# Side-chain substitutions in a nanobody against an Enterococcus columbae LprI-like protein

Target sequence: MDLLQAADAEYQQWDQLLNQIYTSLMQLLPTDKAQQLKQEEINWINEKENKANAIYNQQNNGSLNRLEAMNSRISSTKERCYALIQQYM

Starting nanobody sequence: QVQLQESGGGLVQAGGSLRLSCAVSGSISNIIAMDWYRQAPGKQRELVASLFRYTVTEYADSVKGRFTITRDNAKNTVYLQMNSLKPEDTAVYYCHAVVQKRGGGSLAKDYWGQGTQVTVSS

This is the structural model for those sequences.
């Protein structure tokens, strides 16, 4: 398994955990807080992708930029999982 | 290139049922939210039912217990089962989704269907 495949697999695992956290929160929170959290997730996704895209678009192109962008997604997603647990759980 | 297509609307007598479908097509990496809205003539568009990922987050008070939103992830389709329909449910029903496109930097954007008419006669 090459480095990009391994990074993608790790990202998918963190994203699955994040989805489980959101699912639990949506079932526990009042409707107004659940709707607020929905908007926060959408905003956070775009922040995460904007950060990763900036890394991907650096002049030294190639698979290293792709790997570094994926590692940014992994790091952002880990951080989001911990932040949600700390804030709501 | 992401498109939302509603189907299943029509004319039904009060007390009847309809099932609306909304298929999301295109090059999609993730669907974040799927919602149904409705708009009666001369009124503002109102939220009817909302899914966030796979969890129902809201039903309008006027439809609770009568309408059910569900998602078929394998088909990228959301459904609205409408039971015990009333004349006040008459409206154009719109599908709305927040979707991340494949290959487009994966930004989450909202998309709307063209709407499907539901008419409930007394």
């Amino acid at each position: 398994m090459d480095l990009l495949q391994a990074a993608d697999a790790e990202y998918q695992q963190w994203d699955q955990l994040l989805n489980q956290i959101y699912t639990s929160l949506m079932q526990l929170l009042p409707t107004d807080k659940a709707q607020q959290l929905k908007q926060e997730e959408i905003n956070w996704i775009n922040e995460k992708e904007n950060k990763a895209n900036a890394i991907y678009n650096q002049q030294n192109n190639g698979s290293l930029n792709r790997l570094e962008a994926m590692n940014s997604r992994i790091s952002s997603t880990k951080e989001r999982c911990y932040a949600l647990i700390q804030q709501y759980m | 290139q992401v498109q939302l297509q509603e189907s299943g609307g029509g004319l039904v007598q009060a007390g009847g049922s309809l099932r609306l479908s909304c298929a999301v097509s295109g090059s999609i990496s993730n669907i974040i939210a799927m919602d149904w809205y409705r708009q009666a003539p001369g009124k503002q568009r109102e939220l009817v039912a909302s899914l966030f990922r796979y969890t129902v987050t809201e039903y309008a008070d006027s439809v609770k217990g009568r309408f059910t939103i569900t998602r078929d992830n394998a088909k990228n389709t959301v459904y609205l089962q409408m039971n015990s329909l009333k004349p006040e449910d008459t409206a154009v029903y719109y599908c709305h989704a927040v979707v991340q496109k494949r290959g487009g930097g994966s930004l989450a954007k909202d998309y709307w269907g063209q709407g499907t008419q539901v008419t409930v006669s007394s």

The target is the lysozyme inhibitor LprI-like N-terminal domain-containing protein of Enterococcus columbae, or possibly one domain of it, and the site lies on its helices. At the start, the nanobody's CDR2 covers target Asn19, Tyr22 and Met26, its CDR1 pairs Asp35 with target Lys38, and its CDR3 runs from target Ile42 to Asn53. Numbering is sequential along each chain and follows no antibody scheme. All structures and outcomes come from a predictive model and may not reflect real binding.

## Val98Tyr

Val98Tyr, compared with the starting design, is predicted to reduce affinity sharply. The CDR3 valine rests against target Ile42, whereas the tyrosine mutant cannot be placed reliably. The larger ring may be hard to accommodate in this background, and the starting design remains the running best.

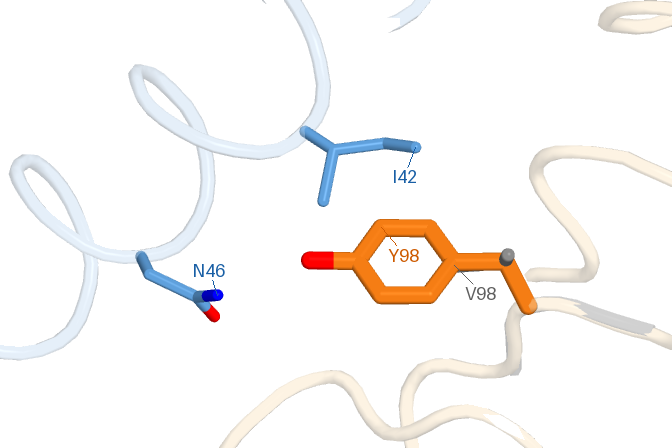
Val98Tyr near target Ile42 and Asn46, with the mutant laid onto the earlier pose, the old side chain gray, the new one orange and target residues blue. Dashes in these pictures mark polar contacts in a single prediction; the discussion ignores those that don't recur across predictions.

## Phe52Leu, Glu58Pro and Gly105Leu

Together, these substitutions seem to hurt predicted binding badly, and none is kept. The pose shifts, and in CDR2 Leu52 lacks the phenylalanine's contacts with target Met26 and Lys38, while Pro58 loses the glutamate's hydrogen bond to target Gln35. In CDR3, Leu105 loses the glycine's backbone hydrogen bond to target Asn53. No single substitution can be blamed.

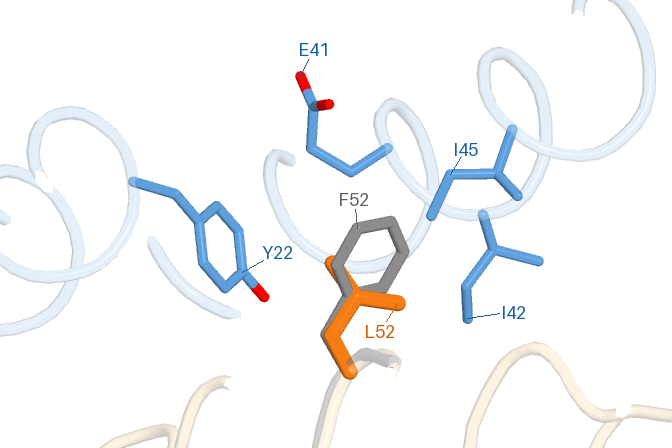
Phe52Leu near target Tyr22, Glu41, Ile42 and Ile45, with the old binder laid onto the new pose.

## Ser106Ile

Predicted affinity after Ser106Ile is greatly reduced, so serine stays. This CDR3 serine lies against target Glu49, and the mutant has no dependable pose. A branched hydrocarbon is plausibly a poor neighbor for a carboxylate, which it cannot hydrogen-bond.

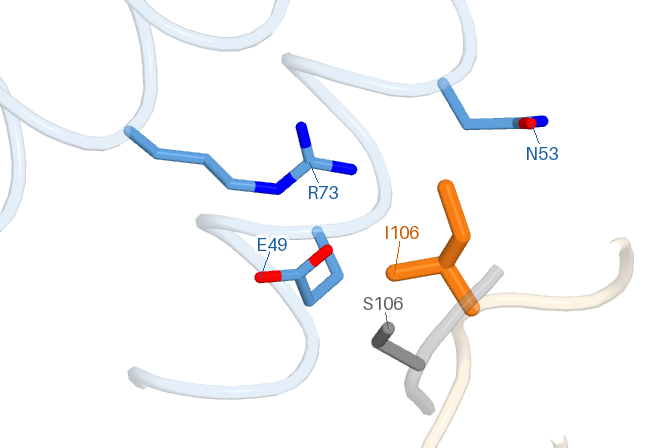
Ser106Ile near target Glu49, Asn53 and Arg73.

## Thr57Arg

The Thr57Arg mutant looks like a worse binder than the running best in the model and is dropped. The CDR2 threonine touches target Met26 and hydrogen-bonds to Gln35; arginine keeps the former and reaches Ala34 but loses the bond. The binder's Thr55 and Glu58 also lose packing, suggesting that the long side chain unsettles its neighbors.

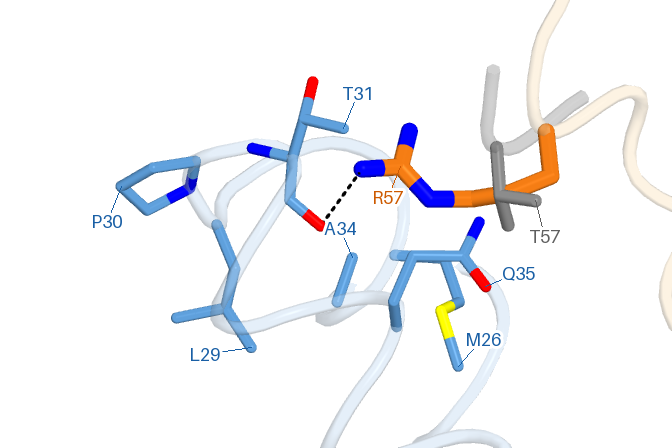
Thr57Arg near target Met26, Thr31, Ala34 and Gln35.

## Asn30Ser

The Asn30Ser change is predicted to be about neutral for binding and is not adopted. Neither residue at this CDR1 position touches the target consistently, which probably explains the tolerance. The binder's Ser106 loses contact with target Glu49 at no evident cost.

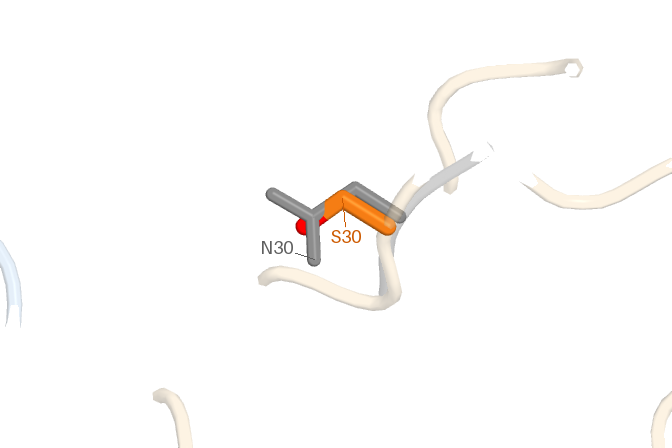
Asn30Ser, with no target residue close enough to be drawn.

## Ser106Asn

Ser106Asn, compared with the running best, is predicted to enhance affinity and is carried forward. Asparagine keeps the serine's packing against target Glu49 and adds a hydrogen bond to it. Its amide probably supplies both the reach that serine lacks and the donor that isoleucine lacks.

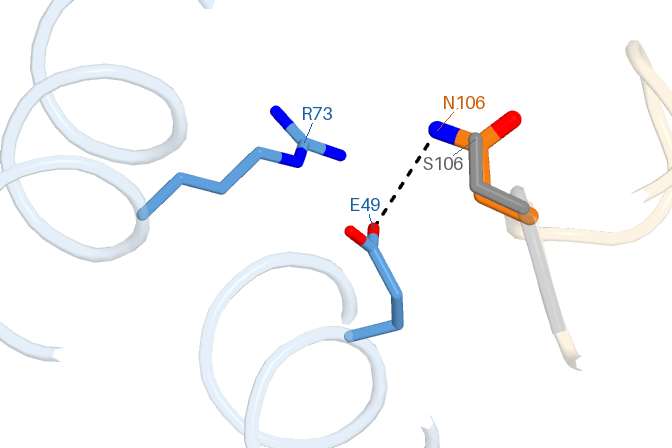
Ser106Asn near target Glu49 and Arg73.

## Glu58Ile

Glu58Ile seems to help predicted binding and joins Asn106 in the running best. Glutamate touches target Thr31 and hydrogen-bonds to Gln35, whereas isoleucine settles against Met26, Ala34 and Lys38. Methionine, alanine and the lysine's hydrocarbon stem offer a nonpolar surface that likely repays the lost bond. Elsewhere, the binder's Leu47 gains contact with target Gln35, and its Arg53 with target Leu18 and the Asp15 backbone.

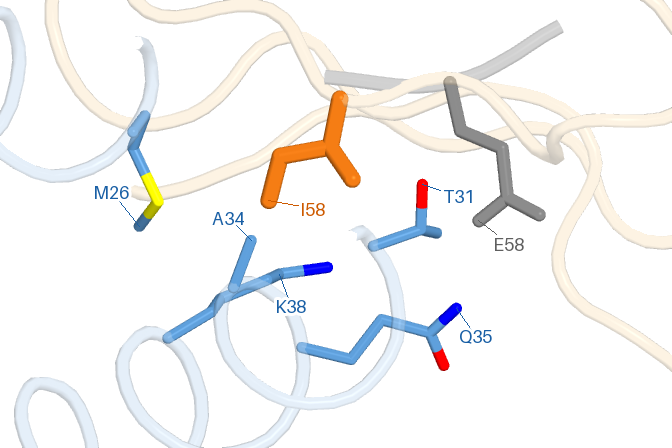
Glu58Ile near target Met26, Thr31, Ala34, Gln35 and Lys38.

## Val98Tyr

Predicted affinity after Val98Tyr, now made alongside Ile58 and Asn106, is essentially unchanged, and valine stays. Tyrosine preserves the packing on target Ile42 and adds a hydrogen bond to Gln39, while the binder's Arg53 loses its bond to target Asn19. The contrast with the earlier mutant suggests that tolerance of the ring depends on the rest of the interface.

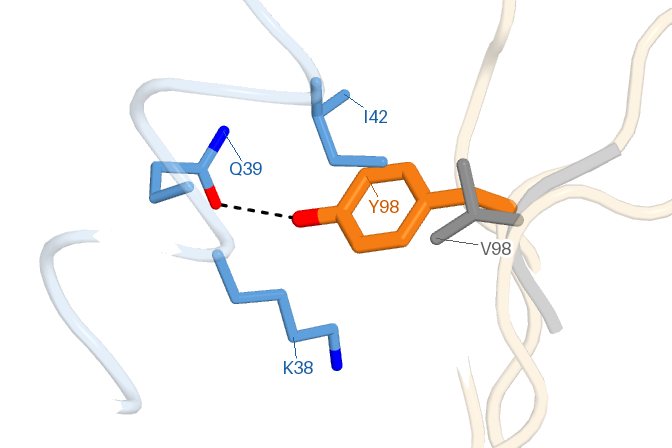
Val98Tyr near target Lys38, Gln39 and Ile42.

## Phe52Ala, Tyr54His and Val56Ile

This CDR2 mutant looks like a far worse binder than the running best in the model and is discarded. Phe52 spans target Tyr22, Met26, Lys38 and Glu41, but alanine only grazes Lys38. His54 loses the tyrosine's hydrogen bond to target Asp15 and its packing on Asn19, while Ile56 keeps the valine's contacts with target Tyr22, Thr23 and Met26. The losses at 52 and 54 are the likelier causes, though neither is isolated.

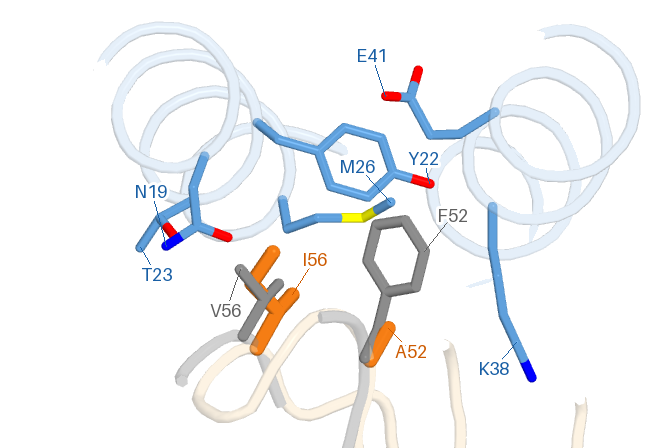
Val56Ile and Phe52Ala near target Asn19, Tyr22, Thr23, Met26, Lys38 and Glu41.

## Val56Pro

The Val56Pro change is roughly neutral for predicted binding and is not adopted at this step. Proline trades the valine's packing on target Tyr22, Thr23 and Met26 for a backbone hydrogen bond to Gln27. The binder's flanking Thr55 and Thr57 take up contacts with target Thr23 and, for Thr57, Met26, which may even out the exchange.

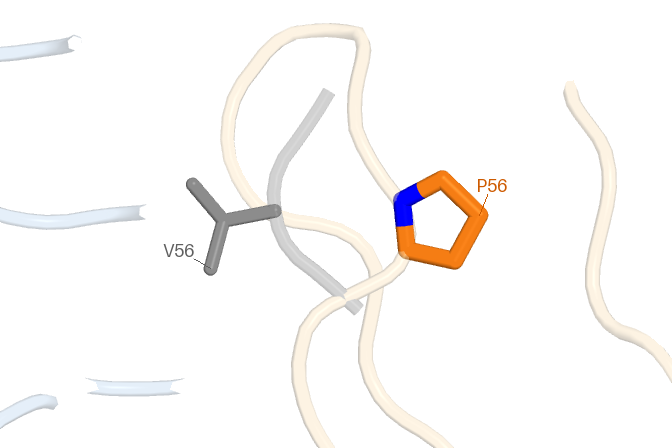
Val56Pro, with the old binder laid onto the new pose and no target residue close enough to be drawn.

## Ser50Asp

Ser50Asp, compared with the running best, is predicted to reduce affinity, so serine stays. Its hydrogen bond from CDR2 to target Lys38 becomes a salt bridge, but the binder's Asp35 already pairs with that lysine. A second carboxylate may bring more repulsion and desolvation cost than attraction. The binder's Leu47 and Arg53 also lose the contacts gained with Ile58.

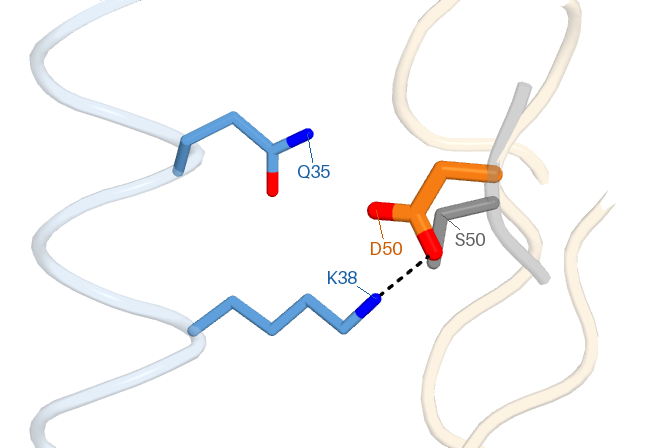
Ser50Asp near target Gln35 and Lys38.

## Arg53Tyr

Arg53Tyr seems to hurt predicted binding and is dropped. The CDR2 arginine forms salt bridges with target Asp15 and Glu41 and lies along Leu18, Asn19 and Tyr22. Tyrosine manages only a hydrogen bond to Asp15 and packing on Asn19, and the binder's Tyr54 loses its contacts with both. This acidic patch appears to prefer a long, positively charged side chain.

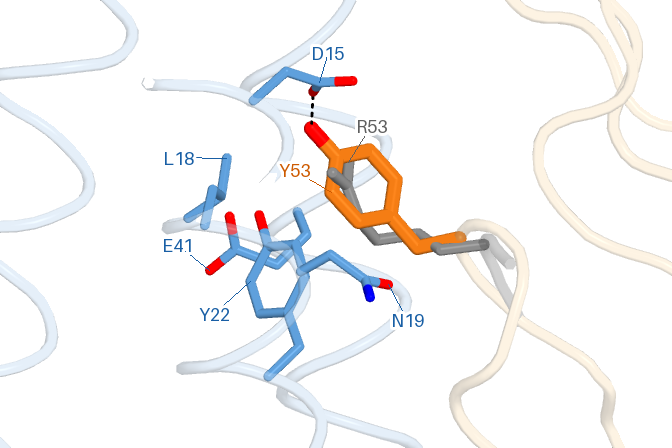
Arg53Tyr near target Asp15, Leu18, Asn19, Tyr22 and Glu41.

## Val98Ala

Predicted affinity after Val98Ala is reduced, and valine is retained. Alanine scarcely reaches target Ile42, against which both valine and tyrosine can pack. The position probably needs enough bulk to cover that nonpolar side chain.

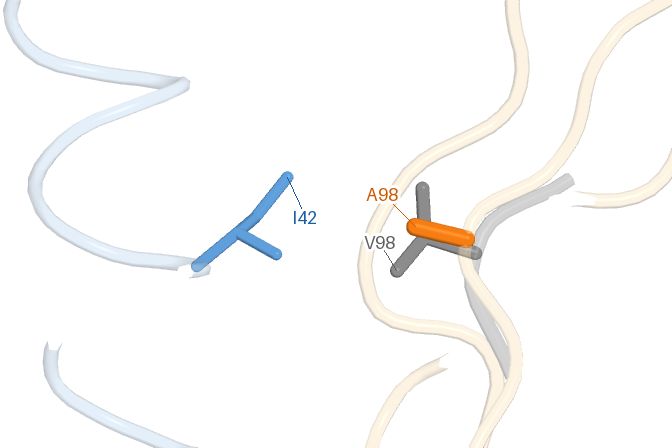
Val98Ala near target Ile42.

## Ile58Trp

The Ile58Trp mutant looks like a much worse binder than the running best in the model, so isoleucine stays. Tryptophan keeps target Met26 but exchanges Ala34 and Lys38 for Thr31, while the binder's Tyr59 and Asp61 lose their hydrogen bonds to that threonine. The indole is probably too large for the surface that isoleucine fits.

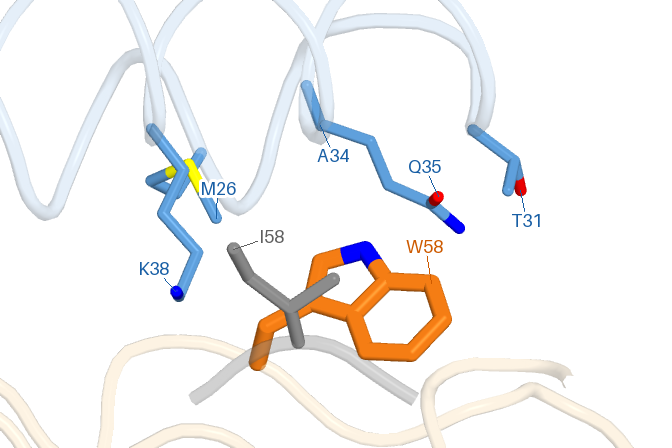
Ile58Trp near target Met26, Thr31, Ala34, Gln35 and Lys38.

## Ala33Lys, Asp35Gly and Tyr54Val

This combination is predicted to hurt binding severely and is discarded. With no reliable pose, only the old contacts offer clues. In CDR1, Lys33 puts a positive charge where alanine grazes target Lys38, and Gly35 removes that lysine's salt-bridge partner. Val54 lacks the hydroxyl for bonding to target Asp15. Any of these could contribute.

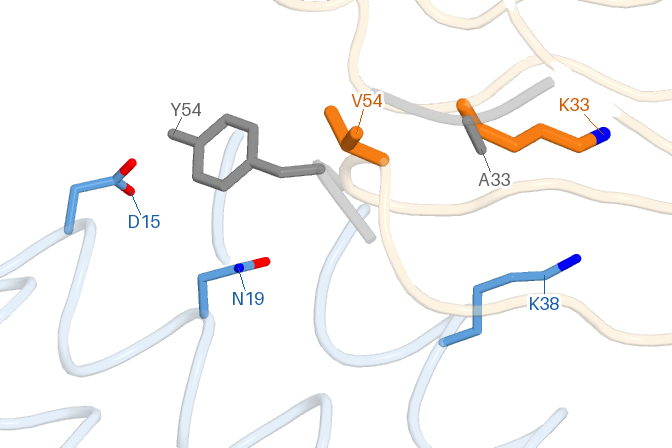
Tyr54Val and Ala33Lys near target Asp15, Asn19 and Lys38.

## Ser50Val, Phe52Asn and Gly105Leu

These substitutions, compared with the running best, are predicted to reduce affinity sharply, and none is kept. The model finds no convincing placement. Val50 cannot make the serine's hydrogen bond to target Lys38, Asn52 removes the ring lying on target Tyr22 and Met26, and Leu105 may restrict the backbone that bonds to target Asn53. Their effects cannot be separated.

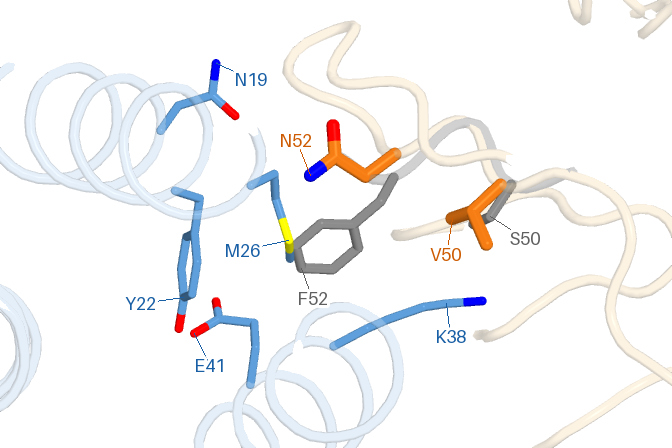
Phe52Asn and Ser50Val near target Asn19, Tyr22, Met26, Lys38 and Glu41, with the mutant laid onto the earlier pose.

## Ala33Thr, Val56Pro and Val98Tyr

This combination seems to help predicted binding and becomes the running best. Thr33 packs against target Lys38, which alanine only brushes. Pro56 again trades packing for a backbone hydrogen bond to target Gln27, and Tyr98 covers target Ile42. The binder's Phe52 leaves target Met26 and gains Asn19 and Thr23, and its Ser50 loses the hydrogen bond to target Lys38. Pro56 and Tyr98 are each neutral alone in this background, but Thr33 is never tested alone, so the gain could come from it or from the combination.

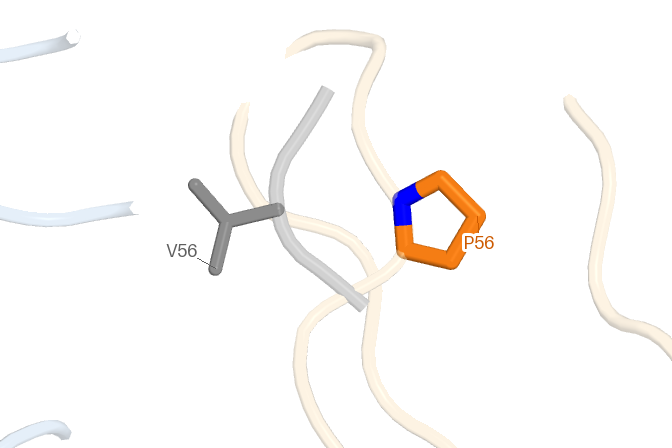
Val56Pro, with the old binder laid onto the new pose and no target residue near enough to be drawn.

## The resulting design

The best design overall carries Ala33Thr, Val56Pro, Glu58Ile, Val98Tyr and Ser106Asn. Its interface is modelled with confidence, and it is predicted to bind far better than the starting nanobody.

Final sequence: QVQLQESGGGLVQAGGSLRLSCAVSGSISNIITMDWYRQAPGKQRELVASLFRYTPTIYADSVKGRFTITRDNAKNTVYLQMNSLKPEDTAVYYCHAYVQKRGGGNLAKDYWGQGTQVTVSS

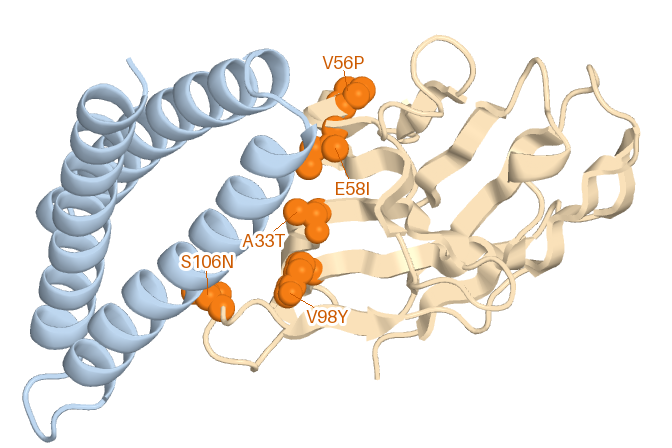
The whole final complex, with the target pale blue, the binder pale orange and side chains that differ from the start as orange spheres.

## What the predictions favor for this target

The predictions favor a medium-sized nonpolar side chain at binder position 58, against target Met26 and Ala34, and a polar hydrogen-bond donor at 106, facing target Glu49. They also favor arginine at 53 for target Asp15 and at least valine's bulk at 98 for target Ile42, with tyrosine tolerated only in some backgrounds. Around target Lys38, the preferred arrangement is the binder's Asp35 with small, uncharged residues at 33 and 50.

The binder's Phe52, Tyr54 and Gly105 seem worth keeping, although they are only replaced in combinations, as do the CDR3 backbone hydrogen bonds to target Asn46 and Asn53. Binder positions 30 and 56 show some latitude. The predictions disfavor tryptophan at 58, isoleucine at 106, arginine at 57, tyrosine at 53, alanine at 98 and a second acid at 50, even though that acid forms a salt bridge.